# Shaping a minibinder against a Burkholderia RES protein

The target is a RES family NAD+ phosphorylase from Burkholderia gladioli, and the sequence used may cover just one domain.

Target sequence: MGLDSRAPCTSGAQYSGELYRYTMPEYAEGTWNLYQRNIDSNHRYSPPGVGAIYAGTTPQTSLAEVTSYEPLKGQVLVTKNFVINNVLDLTNPAARQALGVTVDQLTQPSHGGAAYDTTQAISTWAREQGYHAILAPSAQLQGGVNLISFKPLGR

Starting binder, 83 residues: DLRKLIKEYKKNPPDDEEEMRKFFNKLVREIVQYADESEEKLKKLKDPVKKFIKKFKSNPKFKKFFDENKQVIKMLESYLDEA

Predicted complex (target, then binder):
């Protein structure tokens, strides 16, 4: 946890493109919103109480993510185009170096332990700095990239 | 390993839906991981894996399961075609 709140990162990058989520059909319309269940949950970039929307930047990343957490039981791919500003881009080596983190630390397998300490510290710091989202290497697919939005992405 | 998983399926196929779900999750993850790890490796296995999926999804015992997951199956087939 060598997080220095003054460390220079890539100044707020922009993500422009499609995002992808696999979800049950009945949740597809609302999949881009934050719900209390998301807020209460403990996830890699969102400790309990804050919430985030996790989406793959490619369909295969989203598929790798969903299959890591639950059985395939009829989930469908939902995609929408977004322009998201003020993004902390952790796929950028300069940003990782400035934060003192490695890809291995960002993609550490979780078995309910402390695997999320580093990524949640980064997320907490990023929110305090005014970032709206993080682009990060996927822990579920080598070369995959997720966008993690701290804000609802719409309807 | 994708080759090993396919061999195990042929040797000891799932008997019920629970076993099929476990196998299918593994199959999806192996295909997705495999393609991103090695383009050269994928070129060698692309056609055998596509043939396997075509046969795999045609098993009438699990028709409901394959109908339920048809979008994921189509995505895998498309992914292999483009790789």
């Amino acid at each position: 946890m060598g997080l220095d709140s003054r460390a220079p990162c890539t100044s707020g990058a922009q993500y422009s493109g499609e995002l992808y989520r696999y979800t049950m059909p009945e949740y597809a319309e609302g999949t881009w919103n934050l719900y209390q269940r998301n807020i209460d949950s403990n996830h890699r970039y969102s400790p309990p109480g804050v919430g985030a929307i996790y989406a793959g930047t490619t369909p295969q990343t989203s598929l790798a993510e969903v299959t890591s957490y639950e059985p395939l039981k009829g989930q469908v791919l939902v995609t929408k185009n977004f322009v998201i500003n003020n993004v902390l881009d952790l796929t950028n080596p300069a940003a990782r170096q400035a934060l003192g983190v490695t890809v291995d630390q960002l993609t550490q397998p979780s078995h309910g332990g402390a695997a999320y300490d580093t990524t949640q510290a980064i997320s907490t710091w990023a929110r305090e700095q005014g970032y709206h989202a993080i682009l990060a290497p996927s822990a579920q697919l080598q070369g995959g990239v997720n966008l993690i939005s701290f804000k609802p992405l719409g309807r | 390993d994708l080759r090993k998983l396919i061999k195990e399926y042929k040797k000891n196929p799932p008997d019920d839906e629970e076993e099929m779900r476990k196998f299918f999750n593994k199959l999806v993850r192996e295909i997705v991981q495999y393609a991103d790890e090695s383009e050269e490796k994928l070129k060698k296995l692309k056609d055998p894996v596509k043939k396997f999926i075509k046969k795999f999804k045609s098993n009438p015992k699990f028709k409901k399961f394959f109908d339920e997951n048809k979008q994921v199956i189509k995505m895998l087939e498309s992914y292999l075609d483009e790789a």

The site on the target comprises a helical face (P59, Q60, L63, A64, T67, S68), a loop from E70 to Q75, strand residues Y22, V76 and L77, and another loop bearing Q140, L141 and Q142. The binder approached it mainly with helices 2 and 4.

Every structure and binding effect described here was computed, and none was measured. At each step a script made swaps in the parent, meaning the best binder so far, and the variant was compared with that parent.

## Helices 2 and 4 against the target's helix and loops

Step 1 was Q33L/D36P. Binder Q33 had hydrogen-bonded to the backbone of target Q140, and both old residues had rested against target L141. The variant was expected to be a far weaker binder. Leucine and proline still met L141, but the hydrogen bond disappeared, as did several contacts with the target's E70–K73 stretch. Leucine's side chain cannot hydrogen-bond, which may explain part of the loss.

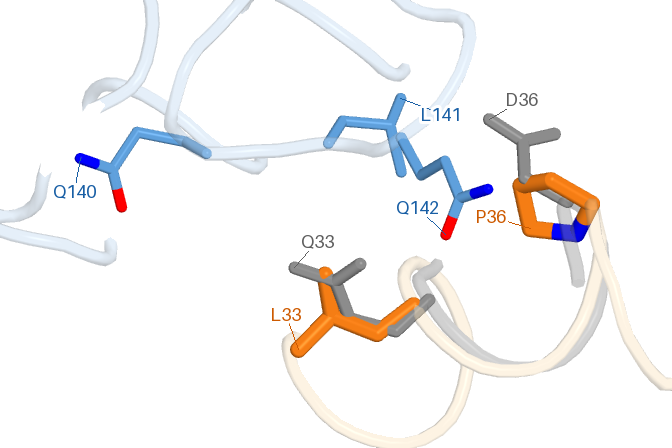
Q33L/D36P beside target Q140, L141 and Q142, with old side chains gray, new ones orange and target residues blue. Each close-up shows one of several predicted models, with close polar atoms joined by dashes; the text goes by what most predictions agree on, which may be fewer bonds.

Step 2 tried R21T/Q71M. Binder R21 had lain against target P71 and K73 and bonded to the L72 backbone, while binder Q71 had touched target V76 and bonded to the L77 backbone. A much weaker binder was predicted, with no reliable placement on the target. Threonine lacks arginine's reach and methionine lacks glutamine's amide, so either could have been responsible.

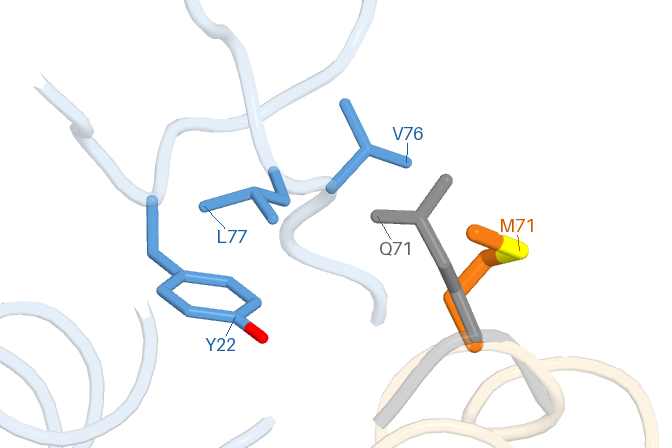
Q71M near target Y22, V76 and L77, overlaid on the parent's pose.

In step 3, N69K/Y79F changed binder N69, which had touched target L72 and bonded to the G74 backbone, and binder Y79, which had leaned on target Q60. This too was expected to be a far weaker binder, and its position was uncertain. Lysine may be too long to reproduce asparagine's close backbone bond, though the missing tyrosine hydroxyl could also have mattered.

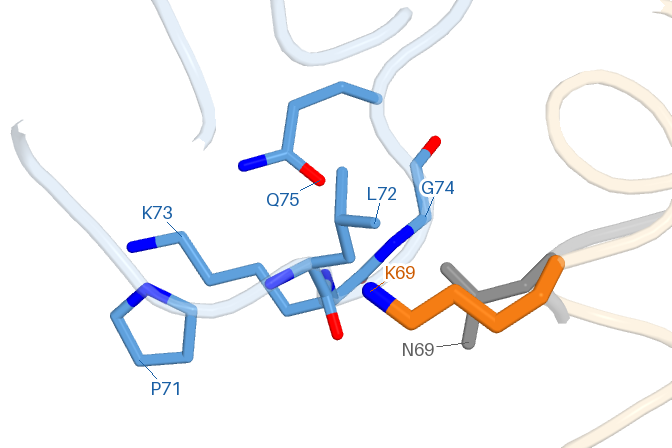
N69K near target L72, K73 and G74, superimposed on the parent's pose.

Step 4, R21M/Y79F, revisited the binder's arginine on the target's P71–K73 stretch and its tyrosine on target Q60. Predicted binding fell sharply, leaving no dependable model of the complex. Both swaps kept much of the original bulk while removing a polar tip, suggesting that bulk alone was insufficient at one or both positions.

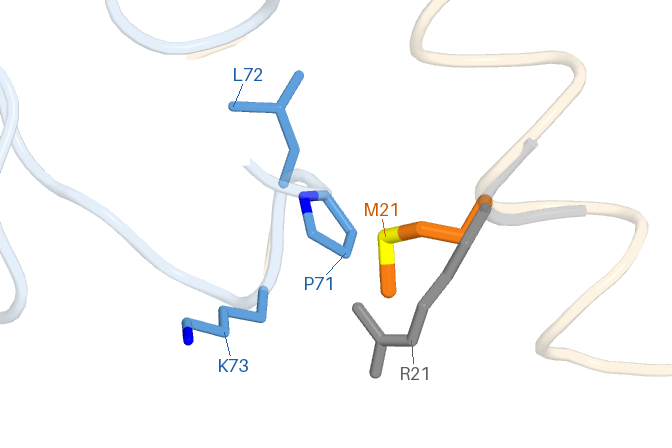
R21M beside target P71, L72 and K73, placed on the parent's pose.

V32M/Y79Q followed in step 5. Binder V32 had nestled among target Q60, L63 and L141, with binder Y79 also against Q60. The pair was expected to make a much weaker binder, and no convincing arrangement emerged. Methionine might have crowded a space suited to valine, or glutamine might have been a poor substitute for an aromatic ring.

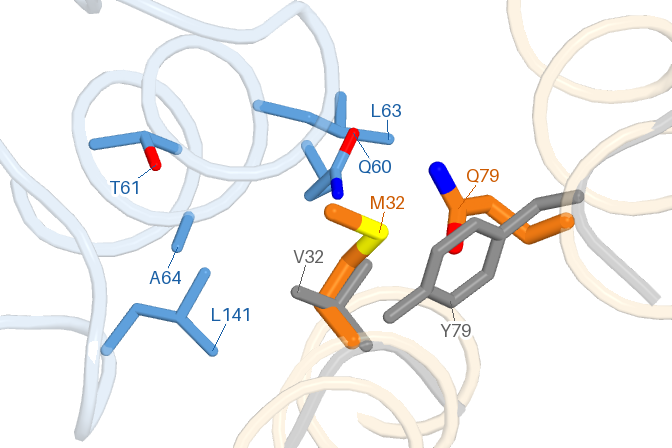
V32M/Y79Q around target Q60, L63, A64 and L141, overlaid on the parent's pose.

Step 6 combined Q33L/M75L, changing the binder's link to target Q140 and L141 along with a methionine spanning target P59, Q60 and L63. Again the prediction was a far weaker binder, without a trustworthy pose. Sharing Q33L with step 1 made that swap a suspect, although branched leucine may also have fitted position 75 poorly.

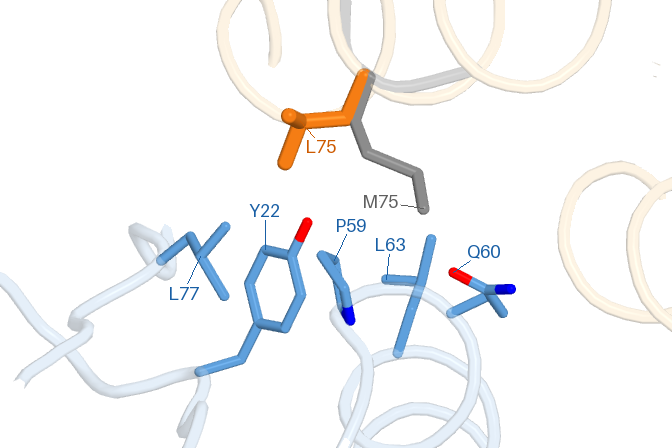
M75L near target Y22, P59, Q60 and L63, set on the parent's pose.

## The rim and the middle of helix 2

Step 7 made D36P/E68R. Binder D36 had touched target L141, and binder E68 had touched target K73 and G74. The variant was expected to bind about as well as the parent, which was retained. Proline only grazed target L141 and Q142, arginine only grazed K73 and G74, and binder R21 lost its bond to target L72. Both swapped positions seemed tolerant, which pointed further toward Q33L as the trouble in step 1.

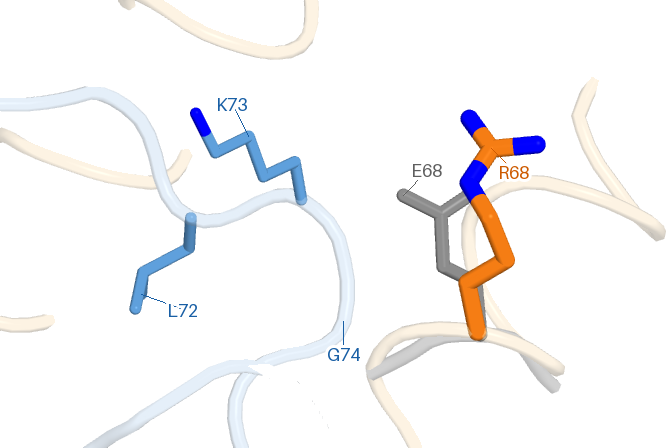
E68R beside target L72, K73 and G74.

Step 8 was R29Q/E68P. Binder R29 had hydrogen-bonded to target T67, Q140 and the A64 backbone while lying against T67 and S68; binder E68 had met target K73 and G74. The expected result was a much weaker binder, whose placement was unresolved. Glutamine shortens arginine's reach and removes its charge, while proline could have disturbed helix 4.

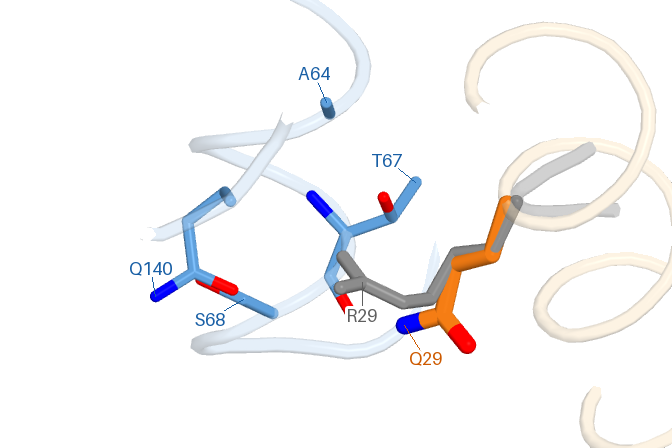
R29Q near target A64, T67, S68 and Q140, overlaid on the parent's pose.

In step 9, R21E/R29Q replaced the binder arginines facing target P71–K73 and target A64, T67, S68 and Q140. This variant was also expected to be far weaker, and it could not be positioned reliably. Long, positive side chains may suit these spots, but neither arginine was ever changed alone.

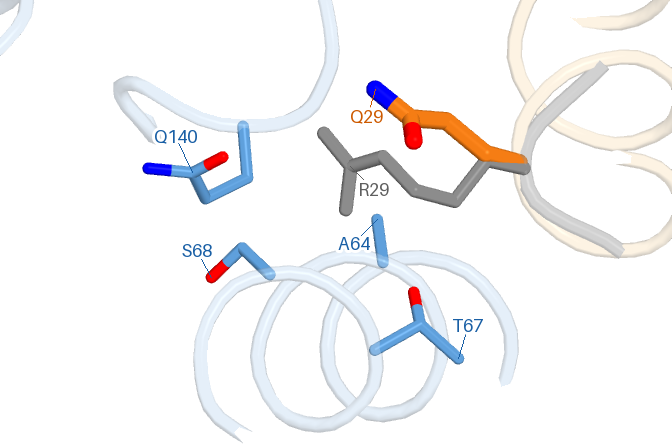
R29Q by target A64, T67, S68 and Q140, with this variant superimposed on the parent's pose.

Step 10 introduced D36M/N69I, where binder D36 had touched target L141 and binder N69 had met target L72 and bonded to G74. Modelling indicated a far weaker binder with no settled pose. Since position 36 had tolerated proline, losing the asparagine's backbone bond seemed the likelier cause, although methionine could have contributed.

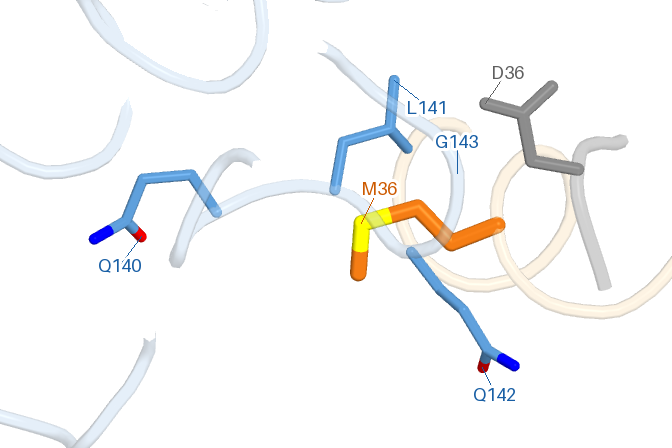
D36M near target Q140, L141 and Q142, laid over the parent's pose.

Step 11 paired N25T/D36P. Binder N25 had bonded to the backbones of target T67, E70 and L72 and touched P71, while binder D36 had rested on target L141. The variant was expected to be a stronger binder and became the parent. Threonine kept the L72 bond and fitted against target T67, P71 and L72, while proline made no lasting contact. Binder V32 gained target A64, and binder R29 lost its bonds to A64 and T67.

Threonine offers a methyl group beside its hydroxyl, so snug packing may have outweighed the lost hydrogen bonds. D36P had brought no gain in its earlier pairings, making N25T the likelier contributor, though it was not isolated.

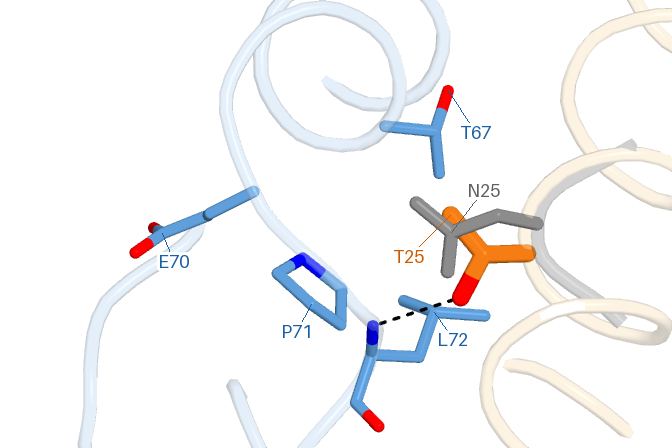
N25T among target T67, E70, P71 and L72.

## The patch around target Q60

Step 12 tested E37A/Y79W. Binder E37 had no steady target contact, and in the new parent Y79 both touched and hydrogen-bonded to target Q60. Expected binding was essentially unchanged, so neither swap was kept. Alanine stayed clear of the target. Tryptophan covered target Q60 and L63 without the hydrogen bond, while binder V32 lost target L63 and L141, so gains and losses may have cancelled.

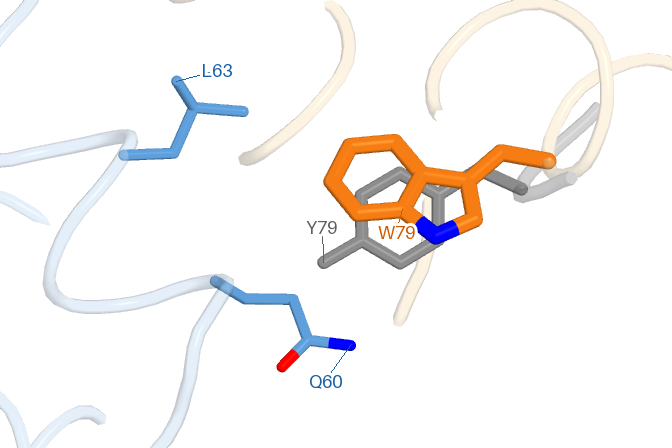
Y79W against target Q60 and L63.

In step 13, A35L/Y79W changed a binder alanine with no regular partner and the same tyrosine on target Q60. The variant was expected to be neither stronger nor weaker, and the parent stayed. Leucine only brushed Q60, tryptophan again covered Q60 and L63, and binder V72 lost target Y22. The extra bulk apparently bought little.

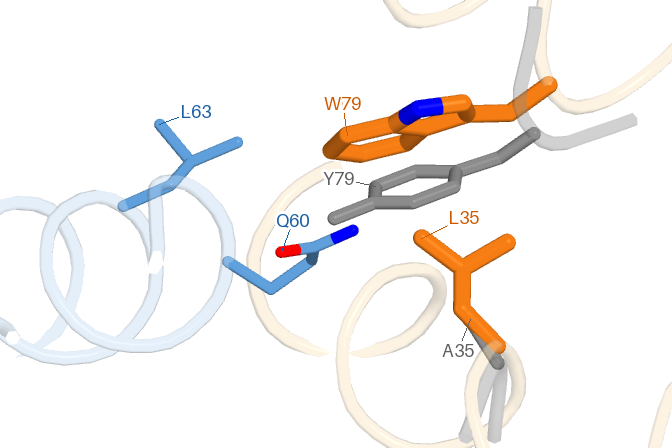
A35L/Y79W beside target Q60 and L63.

Step 14 was Q33W/Y79L. Binder Q33 had bonded to target Q140 and touched L141, while binder Y79 had bonded to and rested on target Q60. A weaker binder was expected. Tryptophan lay against target L141 and Q142 without the backbone bond, and leucine scarcely reached Q60. Binder R29 regained its bonds to target A64 and T67, but binder V28 and V32 lost packing there. The larger ring at 33 seemingly could not compensate for these losses.

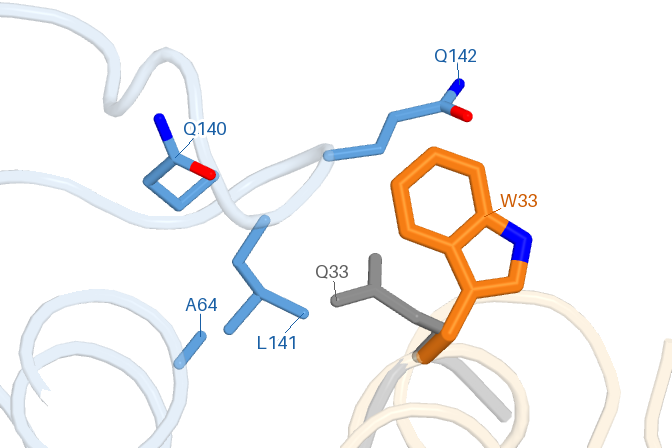
Q33W near target A64, Q140, L141 and Q142.

Step 15 brought L45I/Y79W. Binder L45, in helix 3, had no steady contact with the target, whereas binder Y79 had its hydrogen bond and packing with target Q60. This combination was expected to be a stronger binder, and both swaps were carried forward. Isoleucine remained off the interface and tryptophan only skimmed Q60. Binder A35 gained Q60, while binder V32 lost target L141 and binder V72 lost target L72.

These contacts do not explain the gain. Because the other Y79W variants had been neutral, isoleucine may have adjusted the binder's internal packing.

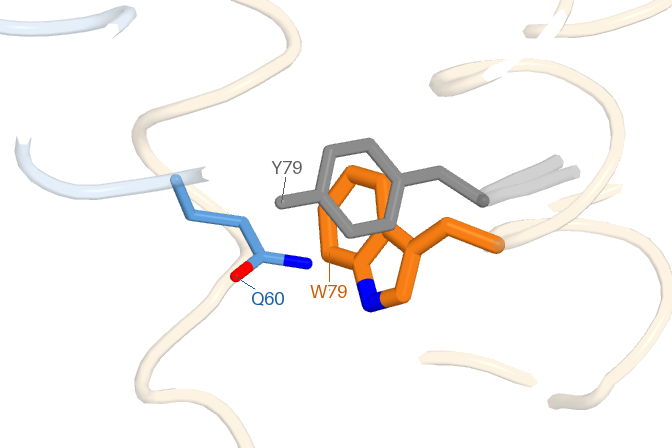
Y79W next to target Q60.

## Helix 4 near target Y22, and the binder's periphery

Step 16 made K64D/M75H. Binder K64 had no consistent partner on the target, and binder M75 by then touched only target L63. The prediction favored the variant as a stronger binder, making it the parent. Aspartate made no steady contact, but histidine hydrogen-bonded to target Y22 and fitted against Y22, P59 and L63. Binder V72 regained target L72 as binder N69 lost it, and binder W79 settled on target Q60.

A ring with polar nitrogens plausibly suits a nonpolar patch edged by a tyrosine hydroxyl, offering something methionine and leucine could not. The charge reversal at binder position 64 may also have helped.

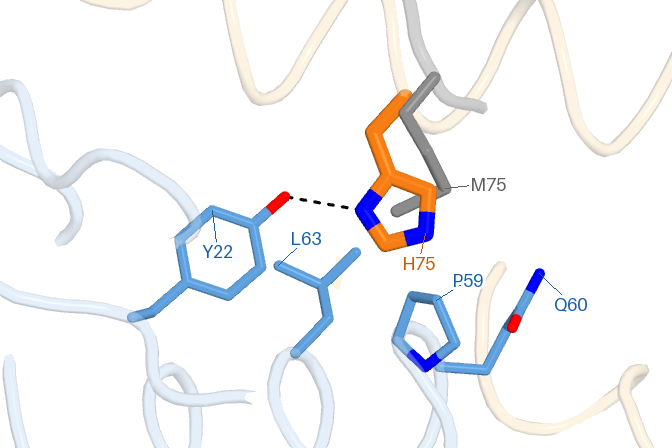
M75H among target Y22, P59, Q60 and L63.

Step 17 combined Q33L/E37A. Binder Q33 had bonded to the target's Q140 backbone, and binder E37 had no regular contact. The variant was expected to be a weaker binder. Leucine touched target L141 but lost the bond, and alanine stayed out of contact. Binder V28, A35 and P36 also lost packing, although binder R29 bonded to target T67 again. With E37A apparently tolerated in step 12, the missing glutamine was the more probable cause.

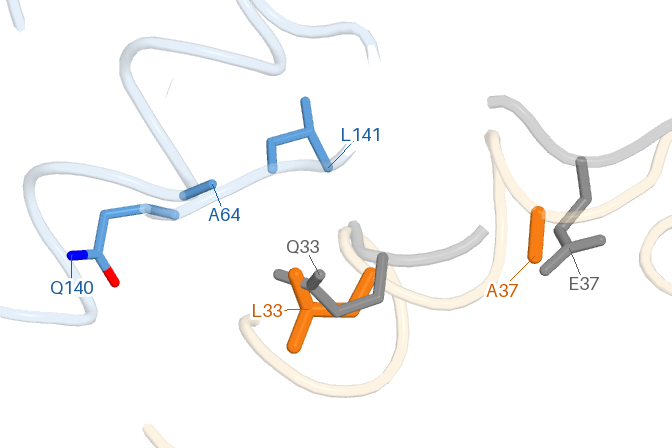
Q33L/E37A with target A64, Q140 and L141.

Step 18, K54A/P60K, changed binder residues in helix 3 and a loop, neither in steady contact with the target. Expected binding stayed about level, and the parent was kept. The replacements made no lasting contacts either, consistent with positions outside the interface.

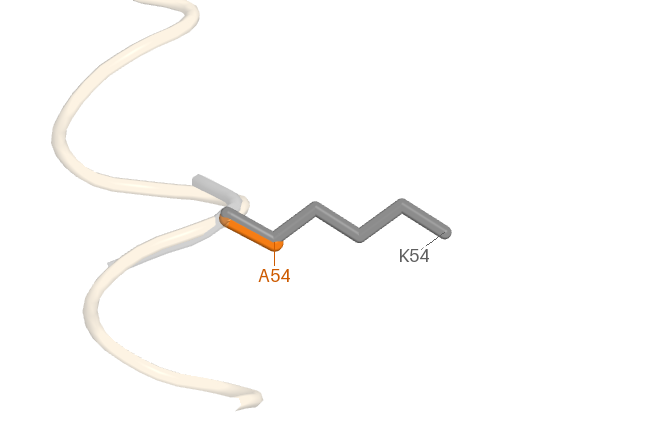
K54A, with no target residue near enough to be drawn.

## What this target wants from a binder

The best design came from step 16 and carried N25T/D36P/L45I/K64D/M75H/Y79W. It was expected to be a far stronger binder than the starting design, and its interface was modelled with confidence.

Final binder: DLRKLIKEYKKNPPDDEEEMRKFFTKLVREIVQYAPESEEKLKKIKDPVKKFIKKFKSNPKFKDFFDENKQVIKHLESWLDEA

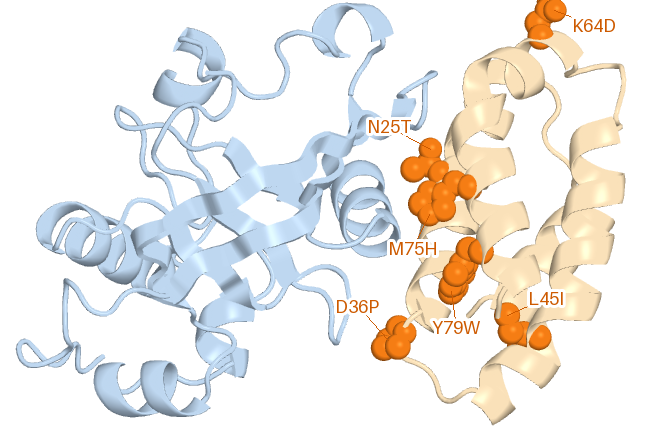
The final complex, with the target pale blue, the binder pale orange and side chains that differ from the start as orange spheres.

The predictions favor a compact nonpolar center, with binder F24, V28, V32 and V72 covering target L63, L72 and their neighbors. Around it they favor polar side chains that reach the target's backbone: binder R21 and T25 to L72, Q33 to Q140, and N69 to G74. On helix 4, they favor histidine at 75 against target Y22, and tyrosine or tryptophan at 79 against target Q60. Binder positions 36 and 68 appeared more forgiving, though only some replacements were tolerated.

The swaps to avoid are hydrophobic replacements for binder Q33 and anything tried at binder R21, R29 or N69, since every such variant was expected to be weaker. V32M, Q71M, M75L and proline at 68 also deserve caution. All swaps came in pairs, so these preferences remain inferences. More hydrogen bonds did not reliably mean stronger predicted binding; the models seemed to favor well-placed ones supported by close packing.